# Shaping an antibody Fv against a DUF488 family protein

The target is a bacterial DUF488 family protein: MMGTLYWKRIYDQVEPQDGFRILADRLWPRGITKEKAALGEWAKDIAPSSAIRQAYHREEMDYGHFSALYANELAENPAAPTFIKKIKTKLQTGNVTILYAVKEPEISHIPTLRAFIEKNIYNNAGQS

The starting Fv, numbered sequentially along each chain, is: VH: EVTLKESGPALVKPTQTLTLTCTFSGFSGSIDDIAVGWIRQPPGKALEWLANIYGANIKVYNPSLKNRLTISKDTSKNQVVLTMTNMDPVDTATYYCARTQHHSFAVWGQGTMVTVSS VL: DIQMTQSPSSLSASVGDRVTITCLASEDIDGDIAWYQQKPGKAPKLLIYAASNLQSGVPSRFSGSGSGTDYTLTISSLQPEDFATYYCQQTYTLHYTFGGGTKVEIK

Predicted complex (target, then binder):
Amino acid sequence: MMGTLYWKRIYDQVEPQDGFRILADRLWPRGITKEKAALGEWAKDIAPSSAIRQAYHREEMDYGHFSALYANELAENPAAPTFIKKIKTKLQTGNVTILYAVKEPEISHIPTLRAFIEKNIYNNAGQS
Amino acid sequence: EVTLKESGPALVKPTQTLTLTCTFSGFSGSIDDIAVGWIRQPPGKALEWLANIYGANIKVYNPSLKNRLTISKDTSKNQVVLTMTNMDPVDTATYYCARTQHHSFAVWGQGTMVTVSS
Amino acid sequence: DIQMTQSPSSLSASVGDRVTITCLASEDIDGDIAWYQQKPGKAPKLLIYAASNLQSGVPSRFSGSGSGTDYTLTISSLQPEDFATYYCQQTYTLHYTFGGGTKVEIK
């Protein structure tokens, strides 16, 4: 029986149903301690590079370009196979929650990361 | 295995426009999926980054040279093209193209020497 | 732009020596640095990406370390094929910049 993959802000209440908690941001969120965050993992290497994050925040590229660059980073990211394997493994024994700090996830890295994780976990679910 | 090869003129006169081509081989996808940069090196000097192209049309230029540079992809020929206007003898260098992975230059062409002289 | 100051500009060493090359960034680059080896007449070759990750096919005697503004490439036991020029490159911004290079020569 496979657990559930959840998505929530790191500032939301920690709940037992969260299971294994993974922060998918490059920078540590302001105003929360590591104890309060209760992380299983800080996956900063999966988050967008500083290069594309800075360019997007400085308005040197639009969201479409940022999202496309981040998708390419994920496809070539050496840390991605291990990250996907860990999520698959943890889902066999409980829930996994992907955490983020941003208030507006729809214009952030989260939609791209969600599509990447779901593609690699659910579309490949028949593979050992 | 992806391989890259630069081509273009060995000699260019001052004020002329240099056009360099990077040709890819040894892969089965579209070059629209490959990030590519251009780097030059004057004889005996350090490497200098010029420009990068990501995806189909996301272009970034060295700010000190941006008014002289244009980078583009020709998907039908598996090529990336760099154009540099108003060449000067100080632009004499070996020009490399390189595949960019994780913002690092993972695979390089052999380089092509360009001399700018009367 | 982020300036990368590489030191020393050259060094002489013997086979078997431990060699250390330093790169100082003009601002904190959060481990976003790559290292390259270049032999005379050849294109550069990627050795290390993201400060400490060894590129595939690169011997384990090469390692990278550092944080903030200070980064180091180490060759634990210099081999004859390691006499080359080494470059660092920041990858923290899309406006990539290289260090000035360090030439490693035979003593």

Every structure and every verdict on binding here comes from a computed prediction rather than a measurement.

## Heavy CDR3 and light CDR1

Do heavy H102→N and light D32→I together strengthen binding to the target? No, predicted binding gets far weaker. In the starting design, heavy H102 in CDR3 rests against target N77, and light D32 in CDR1 forms a salt bridge with target R26. After the swaps, the Fv cannot be placed reliably on the target, so there are no new contacts to explain the loss or to show which swap is responsible. The starting design remains the running best.

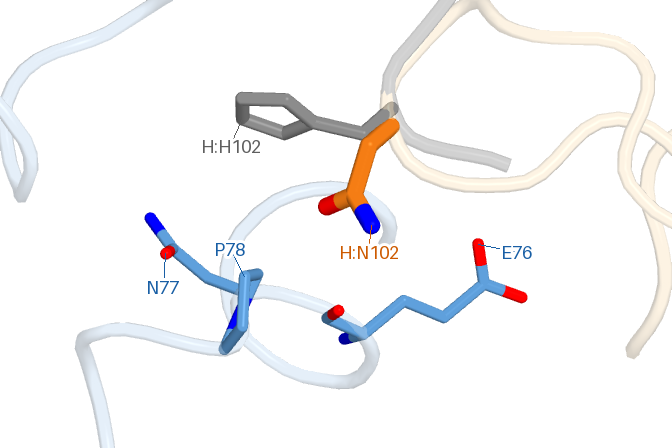
Heavy H102→N beside target E76, N77 and P78, with the old side chain in gray, the new one in orange and target residues in blue. Dashes in these pictures mark polar contacts in a single prediction; the text goes by what most predictions agree on, which may be fewer bonds.

## Heavy CDR2 and light CDR3

Does pairing heavy I58→W with light T93→K strengthen or weaken the complex? It is predicted to do neither. Heavy I58 in CDR2 lies against H65 and L69 on a target helix, and the larger tryptophan also reaches target M61. Light T93 in CDR3 only grazes target A51 and Q54, while the lysine puts a positive charge near the positive target R58. Heavy H103 also picks up contact with target A51. Repulsion may cancel a packing gain, or both swaps may simply matter little. Neither is kept.

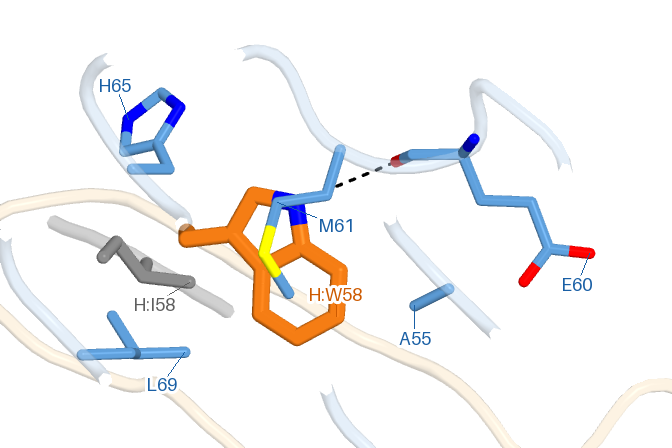
Heavy I58→W with target A55, E60, M61, H65 and L69.

Suppose we need a binder at least as good as the running best. Does heavy I58→Y alone clear that bar? Yes, and it is predicted to surpass it. Tyrosine keeps the isoleucine's contacts with target H65 and L69, extends to M61 and forms a hydrogen bond to the backbone of target E60. An aromatic ring with a polar tip seems well suited to this largely nonpolar patch with exposed backbone at its edge. Tryptophan covers the same patch without that bond, though its partner swap clouds the comparison. Heavy Y58 joins the running best.

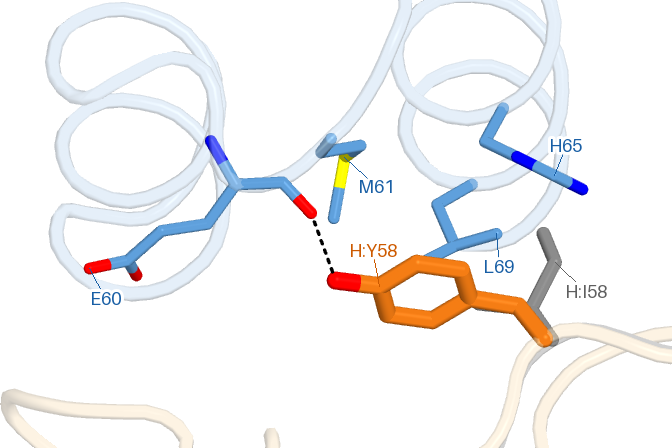
Heavy I58→Y with target E60, M61, H65 and L69.

## Around target E76 and R26

Do heavy R99→G and light D32→S reduce how well the binder holds on? No, the predicted hold is essentially unaffected. Glycine removes the salt bridge from heavy R99 in CDR3 to target E76. Light D32 merely brushes target S50 in the current model, and serine finds no lasting contact. Meanwhile, heavy H102 gains a backbone hydrogen bond with target E76 and loses touch with P78. The new bond may compensate, or the salt bridge may be worth little, as is common when water competes for the charges. The running best is unchanged.

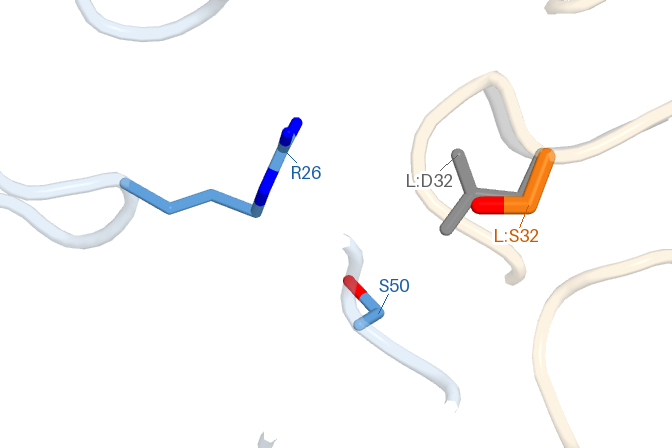
Light D32→S with target R26 and S50.

How does a variant with heavy I34→M and heavy H102→M fare against the running best? It fares better in the prediction. Heavy position 34, in CDR1, has no stable contact with the target before or after. At heavy 102, a histidine leaning on target P78 gives way to a methionine lying along E73 and N77. Other contacts appear too: heavy D33 makes a backbone hydrogen bond with target N72, heavy Q101 meets target E76, and light Y49 meets target P78.

Flexible methionine may let the loop settle more snugly against the target, but an indirect effect of heavy M34 is also possible. Both swaps are carried forward.

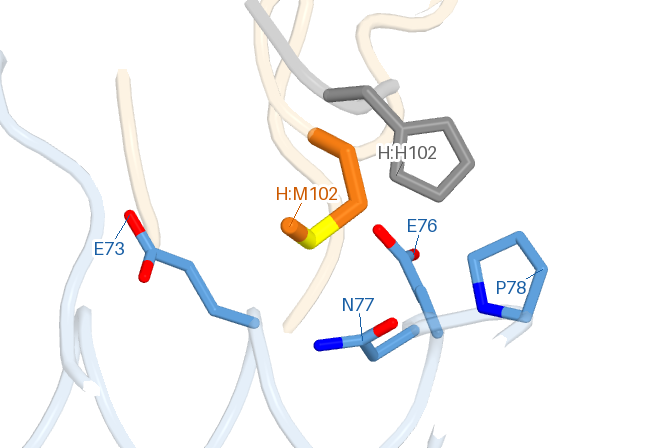
Heavy H102→M with target E73, E76, N77 and P78.

## The light chain's side of the interface

Do light D30→Q and light Y49→M strengthen binding? No, predicted binding stays about the same. Light D30 in CDR1 forms salt bridges with target R26 and K44, whereas neutral glutamine only skims L27 and S50. In the framework, light Y49 touches target P78, and methionine lets that contact go. Giving up these interactions at so little apparent cost suggests that they are not the main anchors. Neither swap is kept.

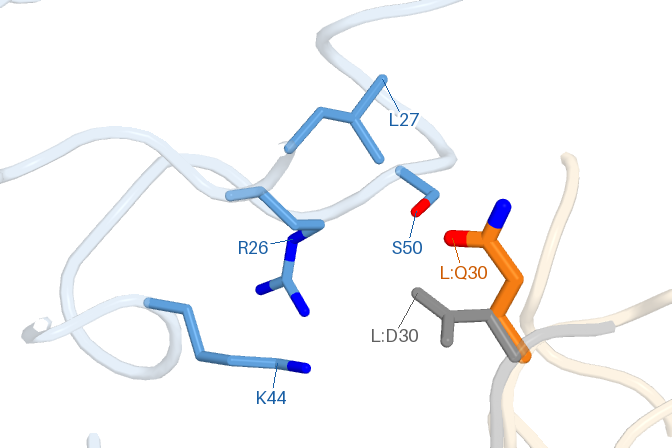
Light D30→Q with target R26, L27, K44 and S50.

Does light T93→I strengthen or weaken the complex? By the computed result, it does neither. Threonine and isoleucine are both branched near the backbone, and both make only glancing contact with target A51 and Q54, so the added hydrophobic surface probably has little to cover. Elsewhere, heavy Q101 loses its contact with target E76. The running best keeps light T93.

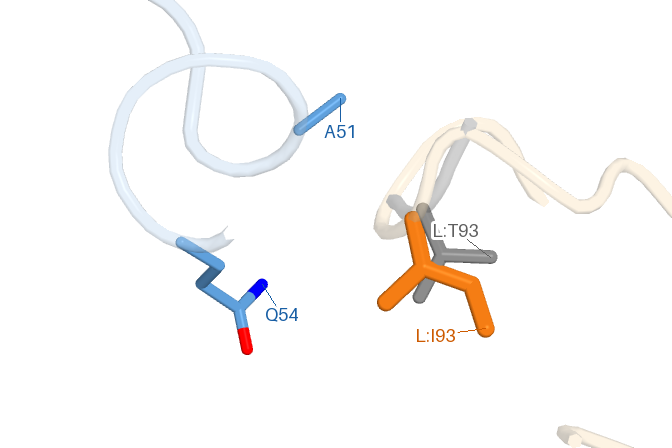
Light T93→I with target A51 and Q54.

## Heavy loops along the target helices

Is a variant with heavy R99→Q and heavy H103→Y at least as good as the running best? No, it is predicted to fall far short. Glutamine gives up the salt bridge to target E76. Heavy H103 in CDR3 forms hydrogen bonds to target S49 and E73 while touching A51. Tyrosine still bonds to E73 and presses against S49, I52 and E73, but it loses the bond to S49 and the contact with A51.

Since the variant with heavy R99→G tolerates losing the same salt bridge, suspicion falls on heavy 103. A compact histidine, with its two ring nitrogens, may link these partners in a way the longer tyrosine cannot. That remains an inference from a paired change, and both swaps are dropped.

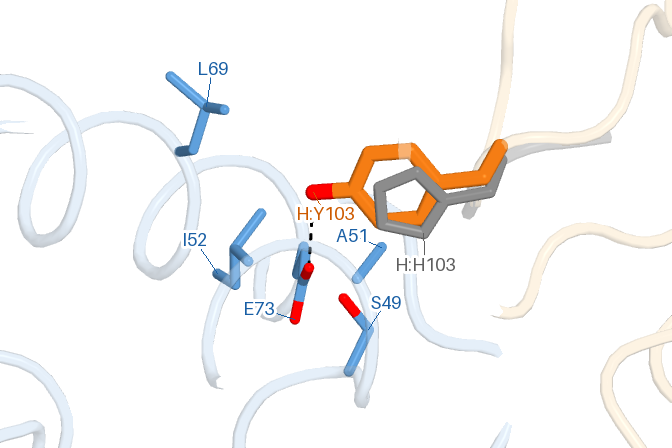
Heavy H103→Y with target S49, A51, I52, L69 and E73.

Do heavy G55→V and heavy Q101→V loosen the binder's hold? No, the modelled hold becomes firmer. Heavy G55 in CDR2 has no side chain and no lasting contact, while valine nestles against target A68, L69 and N72. Next door, heavy A56 gains a backbone hydrogen bond with target H65. In CDR3, heavy V101 rests on target E76, as the glutamine does. Covering more of the helix with a small nonpolar group looks like the likelier source of the gain, although the trial does not separate the swaps. Both enter the running best.

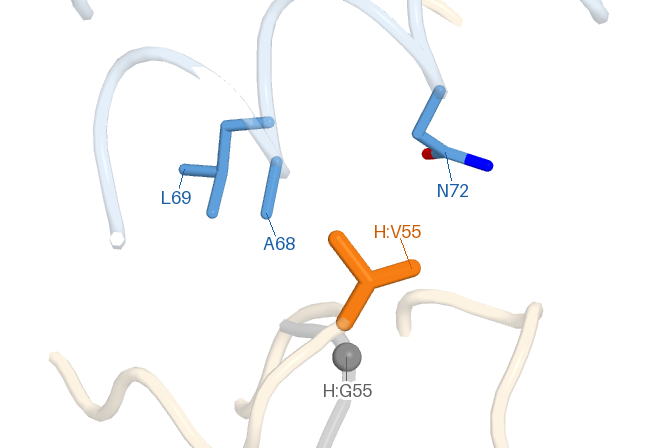
Heavy G55→V with target A68, L69 and N72.

How does heavy V101→Y compare with the running best? It is predicted to fare about equally. Tyrosine lies against target E76 just as valine does, and its ring and hydroxyl find no further partner. The position seems to have room for bulk without rewarding it, so valine stays.

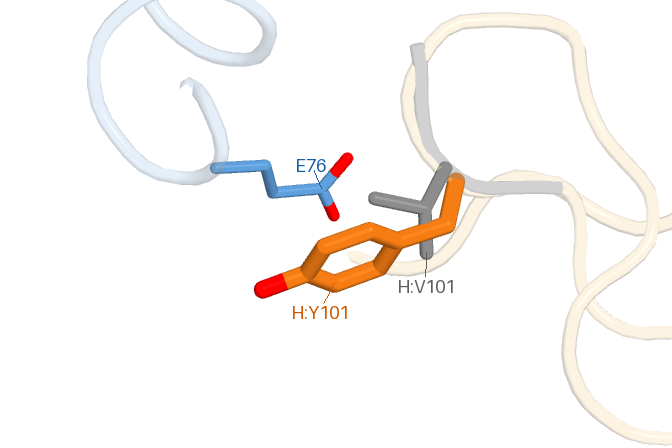
Heavy V101→Y with target E76.

## Light CDR3 and the surrounding contacts

Do light D32→N and light Y92→I strengthen binding? No, it is expected to stay about level. In the running best, light D32 forms a salt bridge with target R26. Asparagine just brushes target S50, and light D30 loses its own bridge to R26 as well. Isoleucine at light 92 gives up the tyrosine's contacts with target Q54, but still touches S50 and keeps the hydrogen bond between its backbone and that of A51. Charge pairing with target R26 again looks dispensable. Neither swap is adopted.

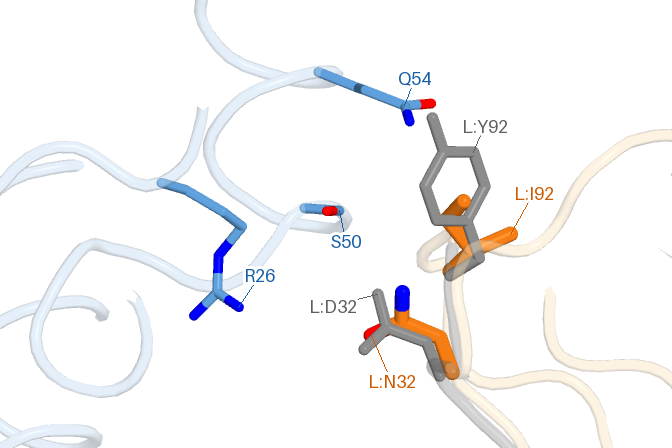
Light Y92→I and light D32→N with target R26, S50 and Q54.

Do heavy V101→I and light T93→S make the complex stronger or weaker? Neither, according to the prediction. The slightly larger isoleucine sits on target E76 as valine does. The smaller serine keeps a faint contact with target A51 and loses the one with Q54. These conservative swaps leave the interface much as it is, and the running best stands.

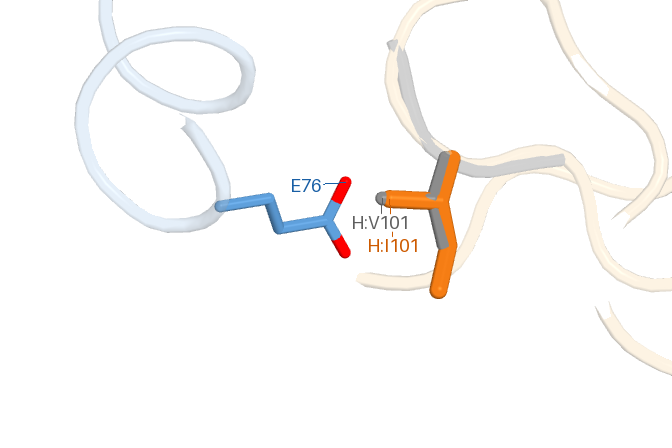
Heavy V101→I with target E76.

Does a variant with light Y92→F and light L94→F measure up to the running best? Yes, it roughly matches it in predicted binding. Light F92 preserves the tyrosine's contacts with target S50, A51 and Q54, suggesting that the hydroxyl is unnecessary. Light L94 touches only target A51, while phenylalanine also reaches I52, A55, M61 and L69. Light D32 gains a hydrogen bond to target S50 too. The contacts do not explain why this broader interface brings no gain. The swaps are not carried forward.

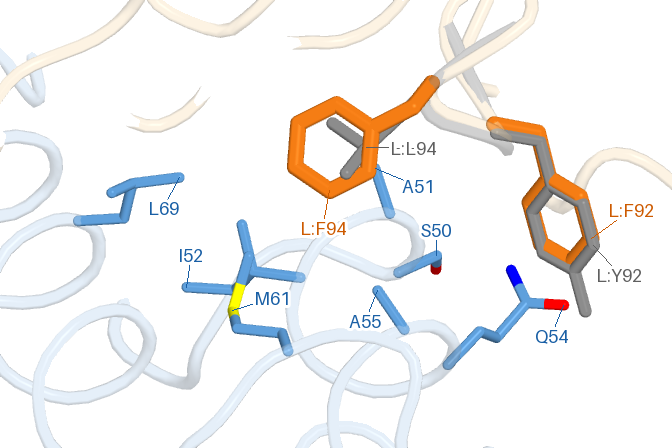
Light L94→F and light Y92→F with target S50, A51, I52, Q54, A55, M61 and L69.

Do light Y49→R and light Y92→N reduce the hold on the target? No, the computed hold is about the same. Arginine takes over the framework tyrosine's contact with target P78. Asparagine at light 92 loses the packing against target S50 and Q54, but keeps the backbone hydrogen bonds with A51 and Q54 and adds another bond to Q54. Every residue tried at light 92 retains the backbone link to target A51, which may be why such different side chains are tolerated. The running best is retained.

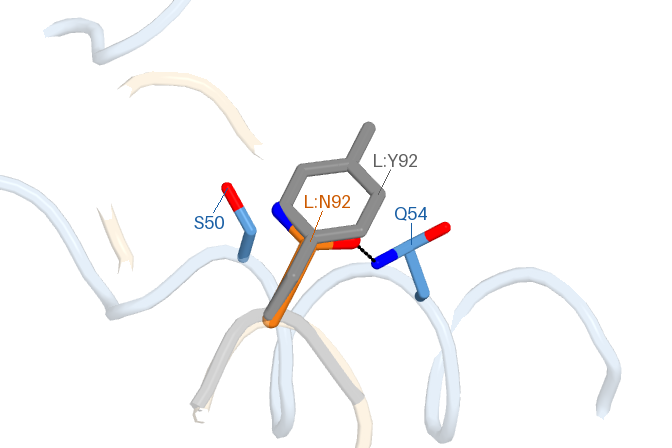
Light Y92→N with target S50 and Q54.

## The whole interface

The best design of the series carries heavy I34→M, G55→V, I58→Y, Q101→V and H102→M, with the light chain unchanged. It is predicted to bind far better than the start, and its interface is modelled with confidence.

Its sequence is: VH: EVTLKESGPALVKPTQTLTLTCTFSGFSGSIDDMAVGWIRQPPGKALEWLANIYVANYKVYNPSLKNRLTISKDTSKNQVVLTMTNMDPVDTATYYCARTVMHSFAVWGQGTMVTVSS VL: DIQMTQSPSSLSASVGDRVTITCLASEDIDGDIAWYQQKPGKAPKLLIYAASNLQSGVPSRFSGSGSGTDYTLTISSLQPEDFATYYCQQTYTLHYTFGGGTKVEIK

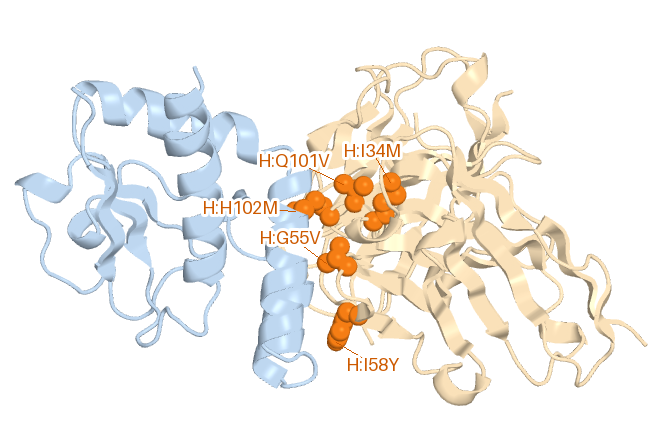
The final complex, with the target in pale blue, the binder in pale orange and side chains that differ from the start as orange spheres.

The predictions favor a binder whose heavy loops closely cover the target from M61 to N77. The clearest preference is tyrosine at heavy 58, which combines aromatic packing with a hydrogen bond to the target backbone. A small nonpolar valine at heavy 55 and a flexible methionine at heavy 102 also look favorable, though each shares its gain with a partner swap. Histidine at heavy 103, linking target S49 and E73, appears worth preserving.

Other positions allow more freedom. Heavy 101 accepts valine, isoleucine or tyrosine. Light 92 accepts aromatic, aliphatic or polar side chains while keeping its backbone bond to target A51, and added bulk at light 93 or 94 shows no predicted benefit. The salt bridges to target R26, K44 and E76 can each be lost in variants that hold level.

The combinations to avoid are heavy H102→N with light D32→I, and heavy R99→Q with heavy H103→Y. Both alter the heavy CDR3 residues facing target E73 and N77, so the predictions favor particular care at heavy 102 and 103.